Substitutions in a nanobody against a bacterial CheW-like protein

The target, a CheW-like domain-containing protein or one domain of it: MAQSAETKANKKTLELATFYVGEALCGMDILKIQEINKLLEMTEVPQAPEYVKGILNLRGQIVTVIDLGRKLDLSPTQVSGTSRNIIVNSTDEYIGLLVDRISDVERADWDKIEHAPANIGGIQGKFFEGVFKSKDHLIGILNAEEVLKGES

The starting nanobody: QVQLVESGGGSAQPGGSLRLSCAVSGSGIIIKVMGWFRQAPGKQRELVARISRILDYTNYADSVKGRFTISRDNGWNTVYLQSNSLKPEDSAVYYCNVIVSFPEDPDNYDYWGQGTQVTVSS

Modelled complex:
């Protein structure tokens, strides 16, 4: 019977959930994602920063939803039938990232992930921890810490 | 605590099939990934197959692609490995592995079964 927990492993590949924010194809390690859902009815939060779309209740947990388009200084995410929330843990709370649509999972070898340039498609490079070219697509791997960071 | 119960191992002839099962239980867990690893004597443990809750994404070792199929029940409580066209080199102890998280904990935790022997005669 297994009784141990192991929170880290050395990996030569990264499995990225990919998704669109406007025309930008972004990715995130699937192990950072708790779930992807389409719960788009939210309660507005008065006086929250503009990038806060609202809050929703996910099985008794309050989830703050961030408009990822606004967070990345792009056009606001337009809510549609393809819109999704990517739910991640952020230090004792769940945060939702509202995106325009989900794409595929991509496998990226760590040694083929390149340094992010200062600007990618109108998005500041600080929001990416790297870039990965997959076939004919460039994927910006989000820096989750920077994306979830509050402004001060 | 998280508990893993493996079953379905045993002996097979070359070309035969076995279906492995792993039942996962635990209070308050969110299962993110389930899968199978194997270890033959004198070798390192290697990935066989895994399935992620995100998009039901599957990943297989090259050595088993087209022969093994990973699947899960709708409740994400049981993972299966349908192992077809078995070869003597598939003989190993097969370990169920799950990656879980707990509510409001940003870390992921690996749990392992005790292993089940698969033996394919030469």
């Amino acid at each position: 019977m297994a009784q141990s927990a192991e929170t880290k492993a050395n990996k030569k590949t990264l499995e990225l959930a990919t998704f669109y924010v406007g025309e930008a194809l972004c990715g995130m390690d699937i192990l950072k994602i708790q779930e992807i859902n389409k719960l788009l009815e939210m309660t507005e939060v008065p006086q929250a920063p503009e990038y806060v779309k609202g809050i929703l209740n996910l099985r008794g947990q309050i989830v703050t939803v961030i408009d990822l388009g606004r967070k990345l200084d792009l056009s606001p995410t337009q809510v549609s039938g393809t819109s999704r929330n990517i739910i991640v843990n952020s230090t004792d709370e769940y945060i939702g990232l509202l995106v325009d649509r989900i794409s595929d999972v991509e496998r990226a070898d760590w040694d083929k992930i390149e340094h992010a340039p200062a600007n990618i498609g109108g998005i500041q490079g600080k929001f990416f921890e790297g870039v990965f070219k997959s076939k004919d697509h460039l994927i910006g791997i989000l820096n989750a810490e920077e994306v979830l960071k509050g402004e001060s | 605590q998280v508990q893993l119960v493996e079953s379905g191992g045993g002996s097979a002839q070359p070309g035969g099939s076995l279906r492995l099962s792993c039942a996962v239980s635990g209070s308050g867990i969110i299962i993110k990934v389930m899968g199978w690893f194997r270890q033959a004597p004198g070798k390192q443990r290697e990935l066989v197959a895994r399935i992620s809750r995100i998009l039901d994404y599957t990943n297989y070792a090259d050595s088993v692609k087209g022969r093994f199929t990973i699947s899960r029940d709708n409740g994400w409580n049981t993972v299966y490995l349908q192992s077809n066209s078995l070869k003597p080199e598939d003989s190993a102890v097969y370990y169920c592995n799950v990656i879980v998280s707990f509510p409001e904990d940003p870390d992921n935790y690996d749990y392992w079964g005790q292993g089940t022997q698969v033996t394919v005669s030469s």

The site on the target spans a helical turn at I30 to K32, strand residues including E15, Q34 to I36, Q61, N89, E93, Y94 and I102 to R107, and loop residues such as I33 and D92. Both chains are numbered sequentially, without an antibody numbering scheme. Residues belong to the nanobody unless marked as the target's, and each variant is compared with the parent sequence, the best design up to that point. Every structure and outcome here comes from computational prediction, and none has been measured.

Q: What happens with K32S in CDR1 and L55V in CDR2?

A: The variant scores far below the parent sequence and has no reliable pose. K32 hydrogen-bonds to the backbone of target L31 and I33, and L55 lies against target I102. Both replacements are shorter and may fall short of these partners.

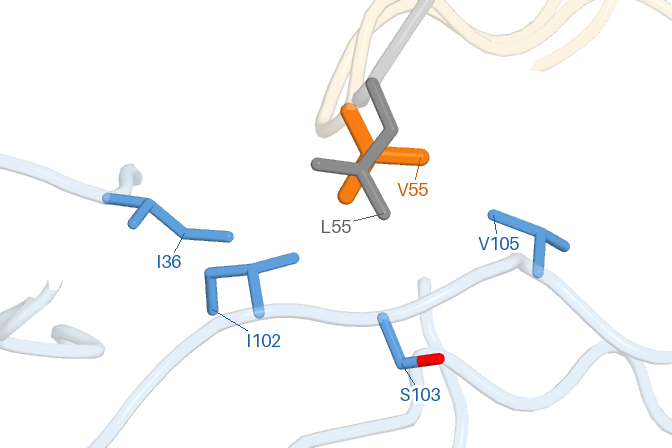
L55V near target I36, I102, S103 and V105, with the old side chain gray, the new one orange and target residues blue, as in all close-ups. The close-ups each come from a single predicted structure, whose polar contacts are dashed; the description keeps to bonds found in a majority of the models.

Q: What about D105N and N108S, both in CDR3?

A: The pair is predicted to be harmful. In the parent sequence, the backbone of D105 hydrogen-bonds to target N89, and N108 bonds to the backbone of target L31. The variant cannot be placed with confidence, perhaps because serine lacks asparagine's reach, though the lost charge at 105 could also matter.

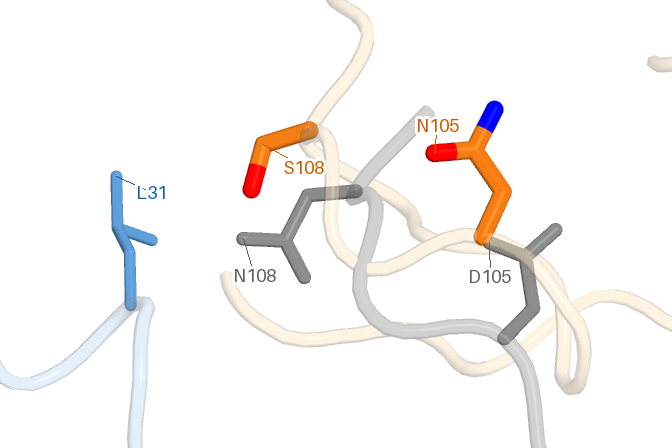
N108S and D105N, shown with target L31.

Q: How do I99K and F102L in CDR3 fare?

A: They are predicted to be harmless, but bring no gain and are not kept. The pose shifts, yet K99 rests on target L31 as isoleucine did, plausibly through its hydrocarbon stem. Either residue at 102 only grazes target N89.

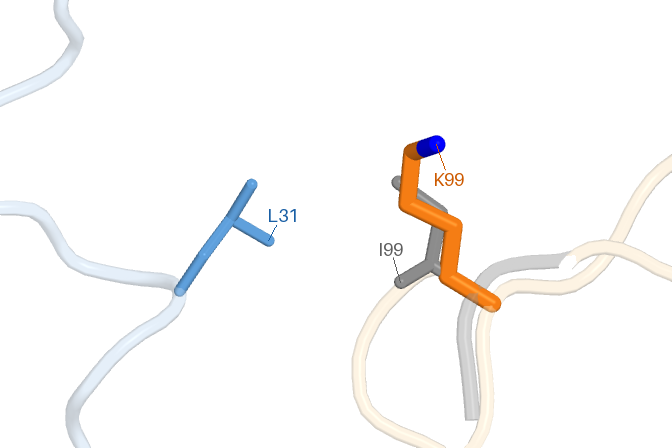
I99K beside target L31.

Q: What follows from S52G in CDR2 with I99E in CDR3?

A: This variant scores level with the parent sequence, which stays. E99 keeps the contact with target L31 and adds a salt bridge to target K12, while glycine gives up a marginal contact with target I30. In a shifted pose, I54 and L55 reach target I36, but D105 loses its bond to target N89. Gains and losses may cancel.

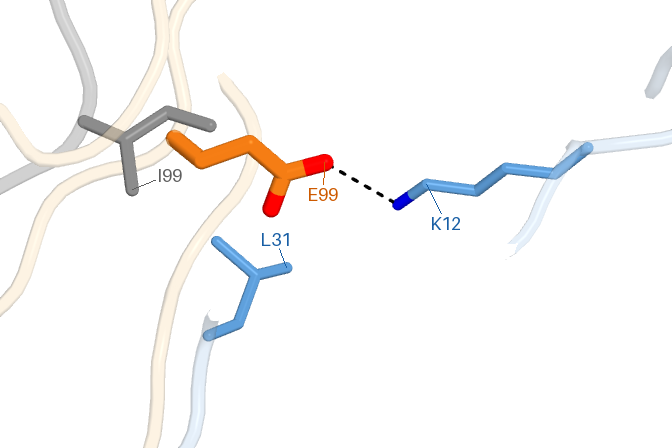
I99E with target K12 and L31.

Q: And N59T in CDR2 together with N108S?

A: The result scores below the parent sequence, with no dependable pose. The substitutions remove the amides that hydrogen-bond to target E15 and R107 (from N59) and to the backbone of target L31 (from N108). This second setback involving N108S suggests that the asparagine matters, without isolating it.

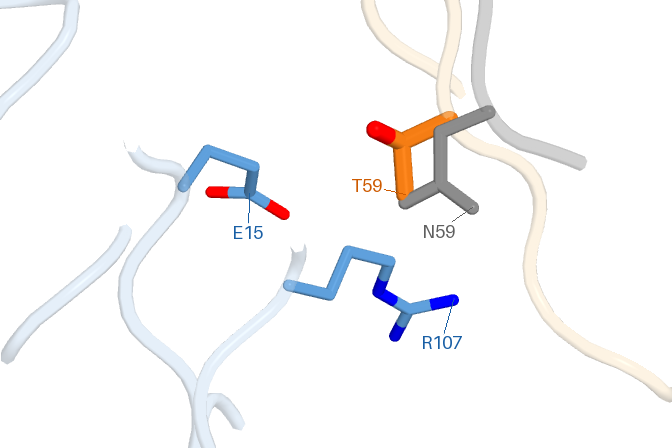
N59T near target E15 and R107.

Q: What do N59W in CDR2 and E104F in CDR3 do?

A: Together they are predicted to be helpful, and both enter the parent sequence. W59 trades hydrogen bonds to target E15 and R107 for packing against that arginine, a common partner for aromatic rings. Where E104 lay against target D92, F104 spreads over target Q61, D92, E93 and Y94, and its backbone bonds to target N89 and D92. Removing a negative charge from this acidic patch plausibly helps. The pose also shifts, adding a bond from the F102 backbone to target N89 and packing between K32 and target L31.

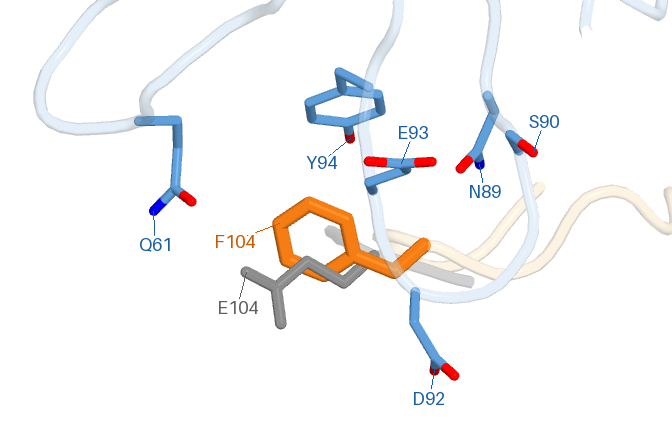
E104F among target Q61, N89, S90, D92, E93 and Y94.

Q: Next come R50N and I54M, both in CDR2. What is their effect?

A: They are predicted to be very harmful, leaving no convincing pose. R50 forms a salt bridge with target E15, which a short, neutral asparagine cannot make. I54 sits against target I30, I33 and E35, where a longer, more flexible methionine may fit less well.

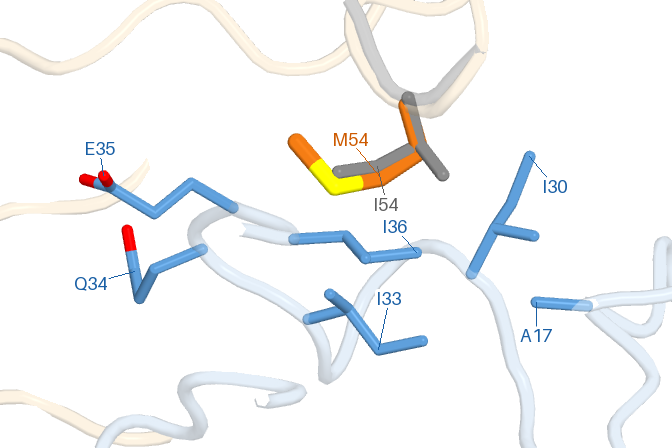
I54M with target A17, I30 and I33 to I36.

Q: How does R50K behave alongside Y111D in CDR3?

A: It scores far below the parent sequence, again without a trustworthy pose. Lysine keeps the positive charge, so the salt bridge to target E15 may need arginine's reach and forked tip. However, although Y111 has no lasting target contact, an aspartate there could disturb the nanobody itself.

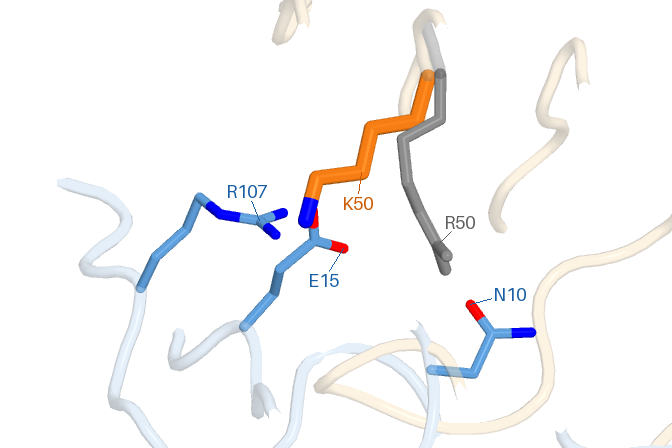
R50K, laid onto the earlier design's pose, with target N10, E15 and R107.

Q: What comes of F102L and Y109R in CDR3?

A: The score is essentially unchanged, and neither is kept. L102 preserves the bond to target N89, which uses its backbone and should not need a ring. R109 drops a faint contact with target Q3, and K32 stops packing against target L31, at little apparent cost.

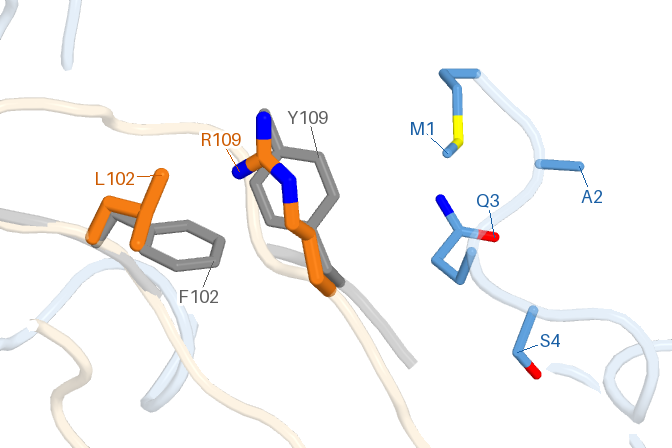
F102L and Y109R, shown with target M1, A2, Q3 and S4.

Q: What about K32E in CDR1 with F104I in CDR3?

A: The prediction is severe harm, and the pose becomes uncertain. Lysine can donate hydrogen bonds to the backbone of target L31 and I33, whereas a charged glutamate cannot. Isoleucine also lacks the broad ring that covers target Q61 and D92 to Y94. Either loss could be responsible.

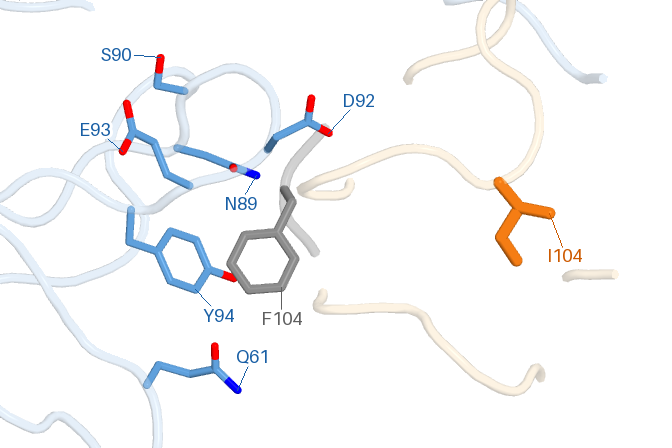
F104I, laid onto the earlier design's pose, with target Q61, N89, S90 and D92 to Y94.

Q: How does CDR3 respond to D105E and D107Q?

A: The variant scores above the parent sequence and replaces it. E105 keeps the backbone bond to target N89, and neither residue at 107 touches the target consistently. Elsewhere, F102 and F104 lose their bonds to target N89, S101 loses one to target Q34, and R50 comes near the like charge of target R107. These contacts do not explain the gain.

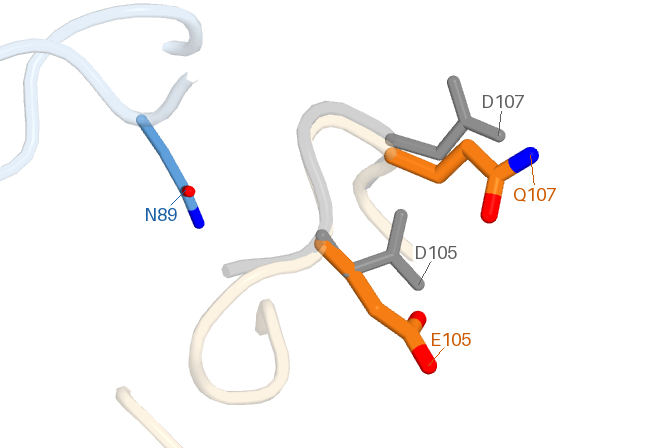
D105E and D107Q, shown with target N89.

Q: What happens with L55I in CDR2 and S101W in CDR3?

A: This pair scores far below the parent sequence, despite adding contacts. I55 keeps leucine's partners, target I36, I102 and V105, and adds target A17. Where serine only brushed target Q34, W101 hydrogen-bonds to it and presses against it and target N89. The pose shifts and Y57 stops packing against target E15, so the new shapes may push the nanobody out of a better fit.

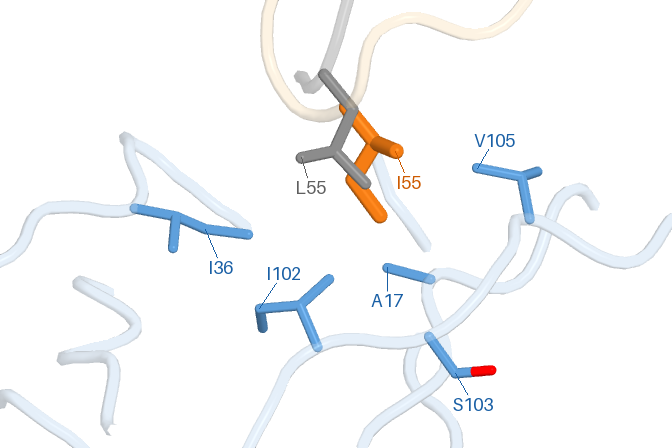
L55I with target A17, I36, I102, S103 and V105.

Q: What if S52G in CDR2 is paired with I99V in CDR3?

A: The combination is predicted to be helpful, and both substitutions are carried forward. V99 still packs against target L31, while G52 loses serine's slight touch on target I30. As the pose shifts, L55 reaches target D104 and Y57 gains a hydrogen bond to target E15. The smaller residues may let CDR2 settle better, though neither can be credited alone.

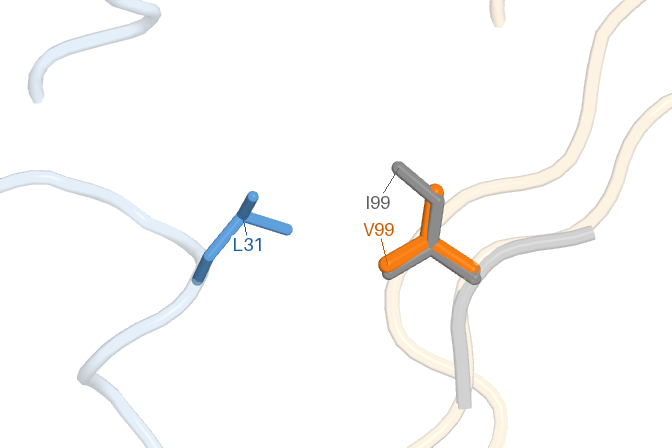
I99V beside target L31.

Q: How do Y57S and W59Y in CDR2 turn out?

A: They score below the parent sequence. Y59 still lies against target R107, but S57 keeps only target V105, losing tyrosine's packing against target E15 and R107 and its hydrogen bond to the glutamate. That loss is the likelier cause, and the shifted pose does not make up for it by restoring backbone bonds from F102 and F104 to target N89.

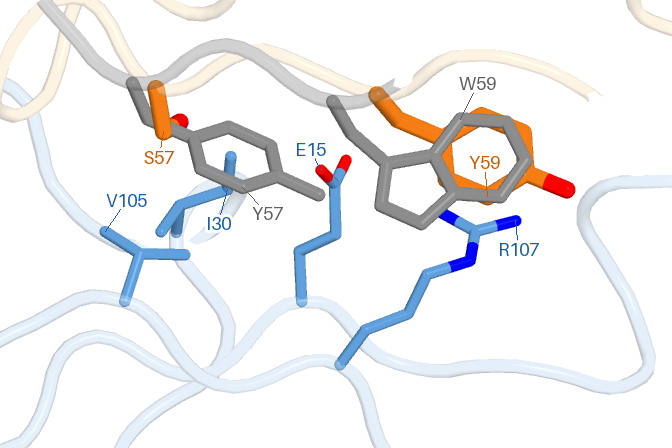
Y57S and W59Y with target E15, I30, V105 and R107.

Q: What is the effect of Y57W in CDR2 with S101L in CDR3?

A: The variant is predicted to suffer great harm. W57 packs against target E15, I30 and V105, but loses target R107 and the hydrogen bond to target E15, perhaps for want of tyrosine's hydroxyl. L101, like serine, only skims target Q34 and N89. The pose moves, and L55 exchanges target D104 for target I36.

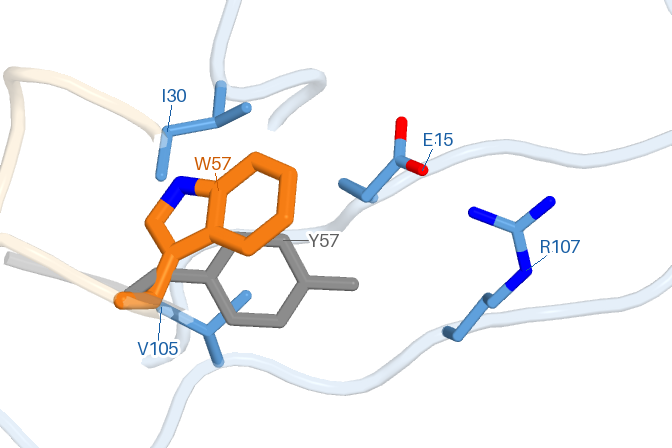
Y57W with target E15, I30, V105 and R107.

Q: What about L55I in CDR2 with S101N in CDR3?

A: It scores far below the parent sequence. N101 gains a hydrogen bond to target Q34, while I55 leaves target I102 and D104 for target A17, I30 and I36, keeping target V105. In the shifted pose, Y57 no longer packs against target R107. Isoleucine branches closer to the backbone than leucine and may reseat CDR2, but L55I never appears without a substitution at 101, so the cause stays open.

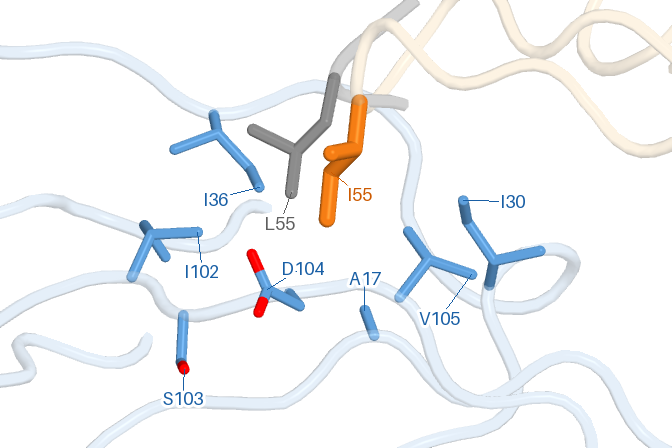
L55I with target A17, I30, I36 and I102 to V105.

The best design carries S52G, N59W, I99V, E104F, D105E and D107Q. It scores far above the starting nanobody, and its interface is predicted with confidence.

Its sequence: QVQLVESGGGSAQPGGSLRLSCAVSGSGIIIKVMGWFRQAPGKQRELVARIGRILDYTWYADSVKGRFTISRDNGWNTVYLQSNSLKPEDSAVYYCNVVVSFPFEPQNYDYWGQGTQVTVSS

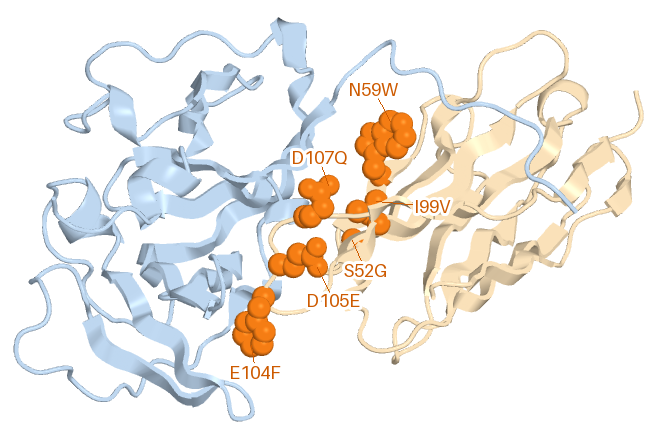
The final complex, with the target pale blue, the nanobody pale orange and side chains that differ from the start as orange spheres.

Since substitutions come in pairs, preferences at single positions remain inferences. In CDR2, the predictions favor arginine at 50 for target E15, isoleucine at 54 against target I30 and I33, and leucine at 55 against target I102, D104 and V105. They favor tyrosine at 57, which bonds to target E15 and packs against target R107, with tryptophan at 59 on the same arginine. The backbone of target L31 appears to want long hydrogen-bond donors, K32 and N108. In CDR3, a phenylalanine ring at 104 suits target Q61 and D92 to Y94, while the backbone of E105 holds target N89.

Positions 99 and 102 look tolerant, and the best design has small residues at 52 and 99 and a neutral one at 107. The predictions argue against shortening the donors at 32 and 108, making 32 acidic, replacing R50 or Y57, using valine or isoleucine at 55, or enlarging S101, even when the change adds contacts.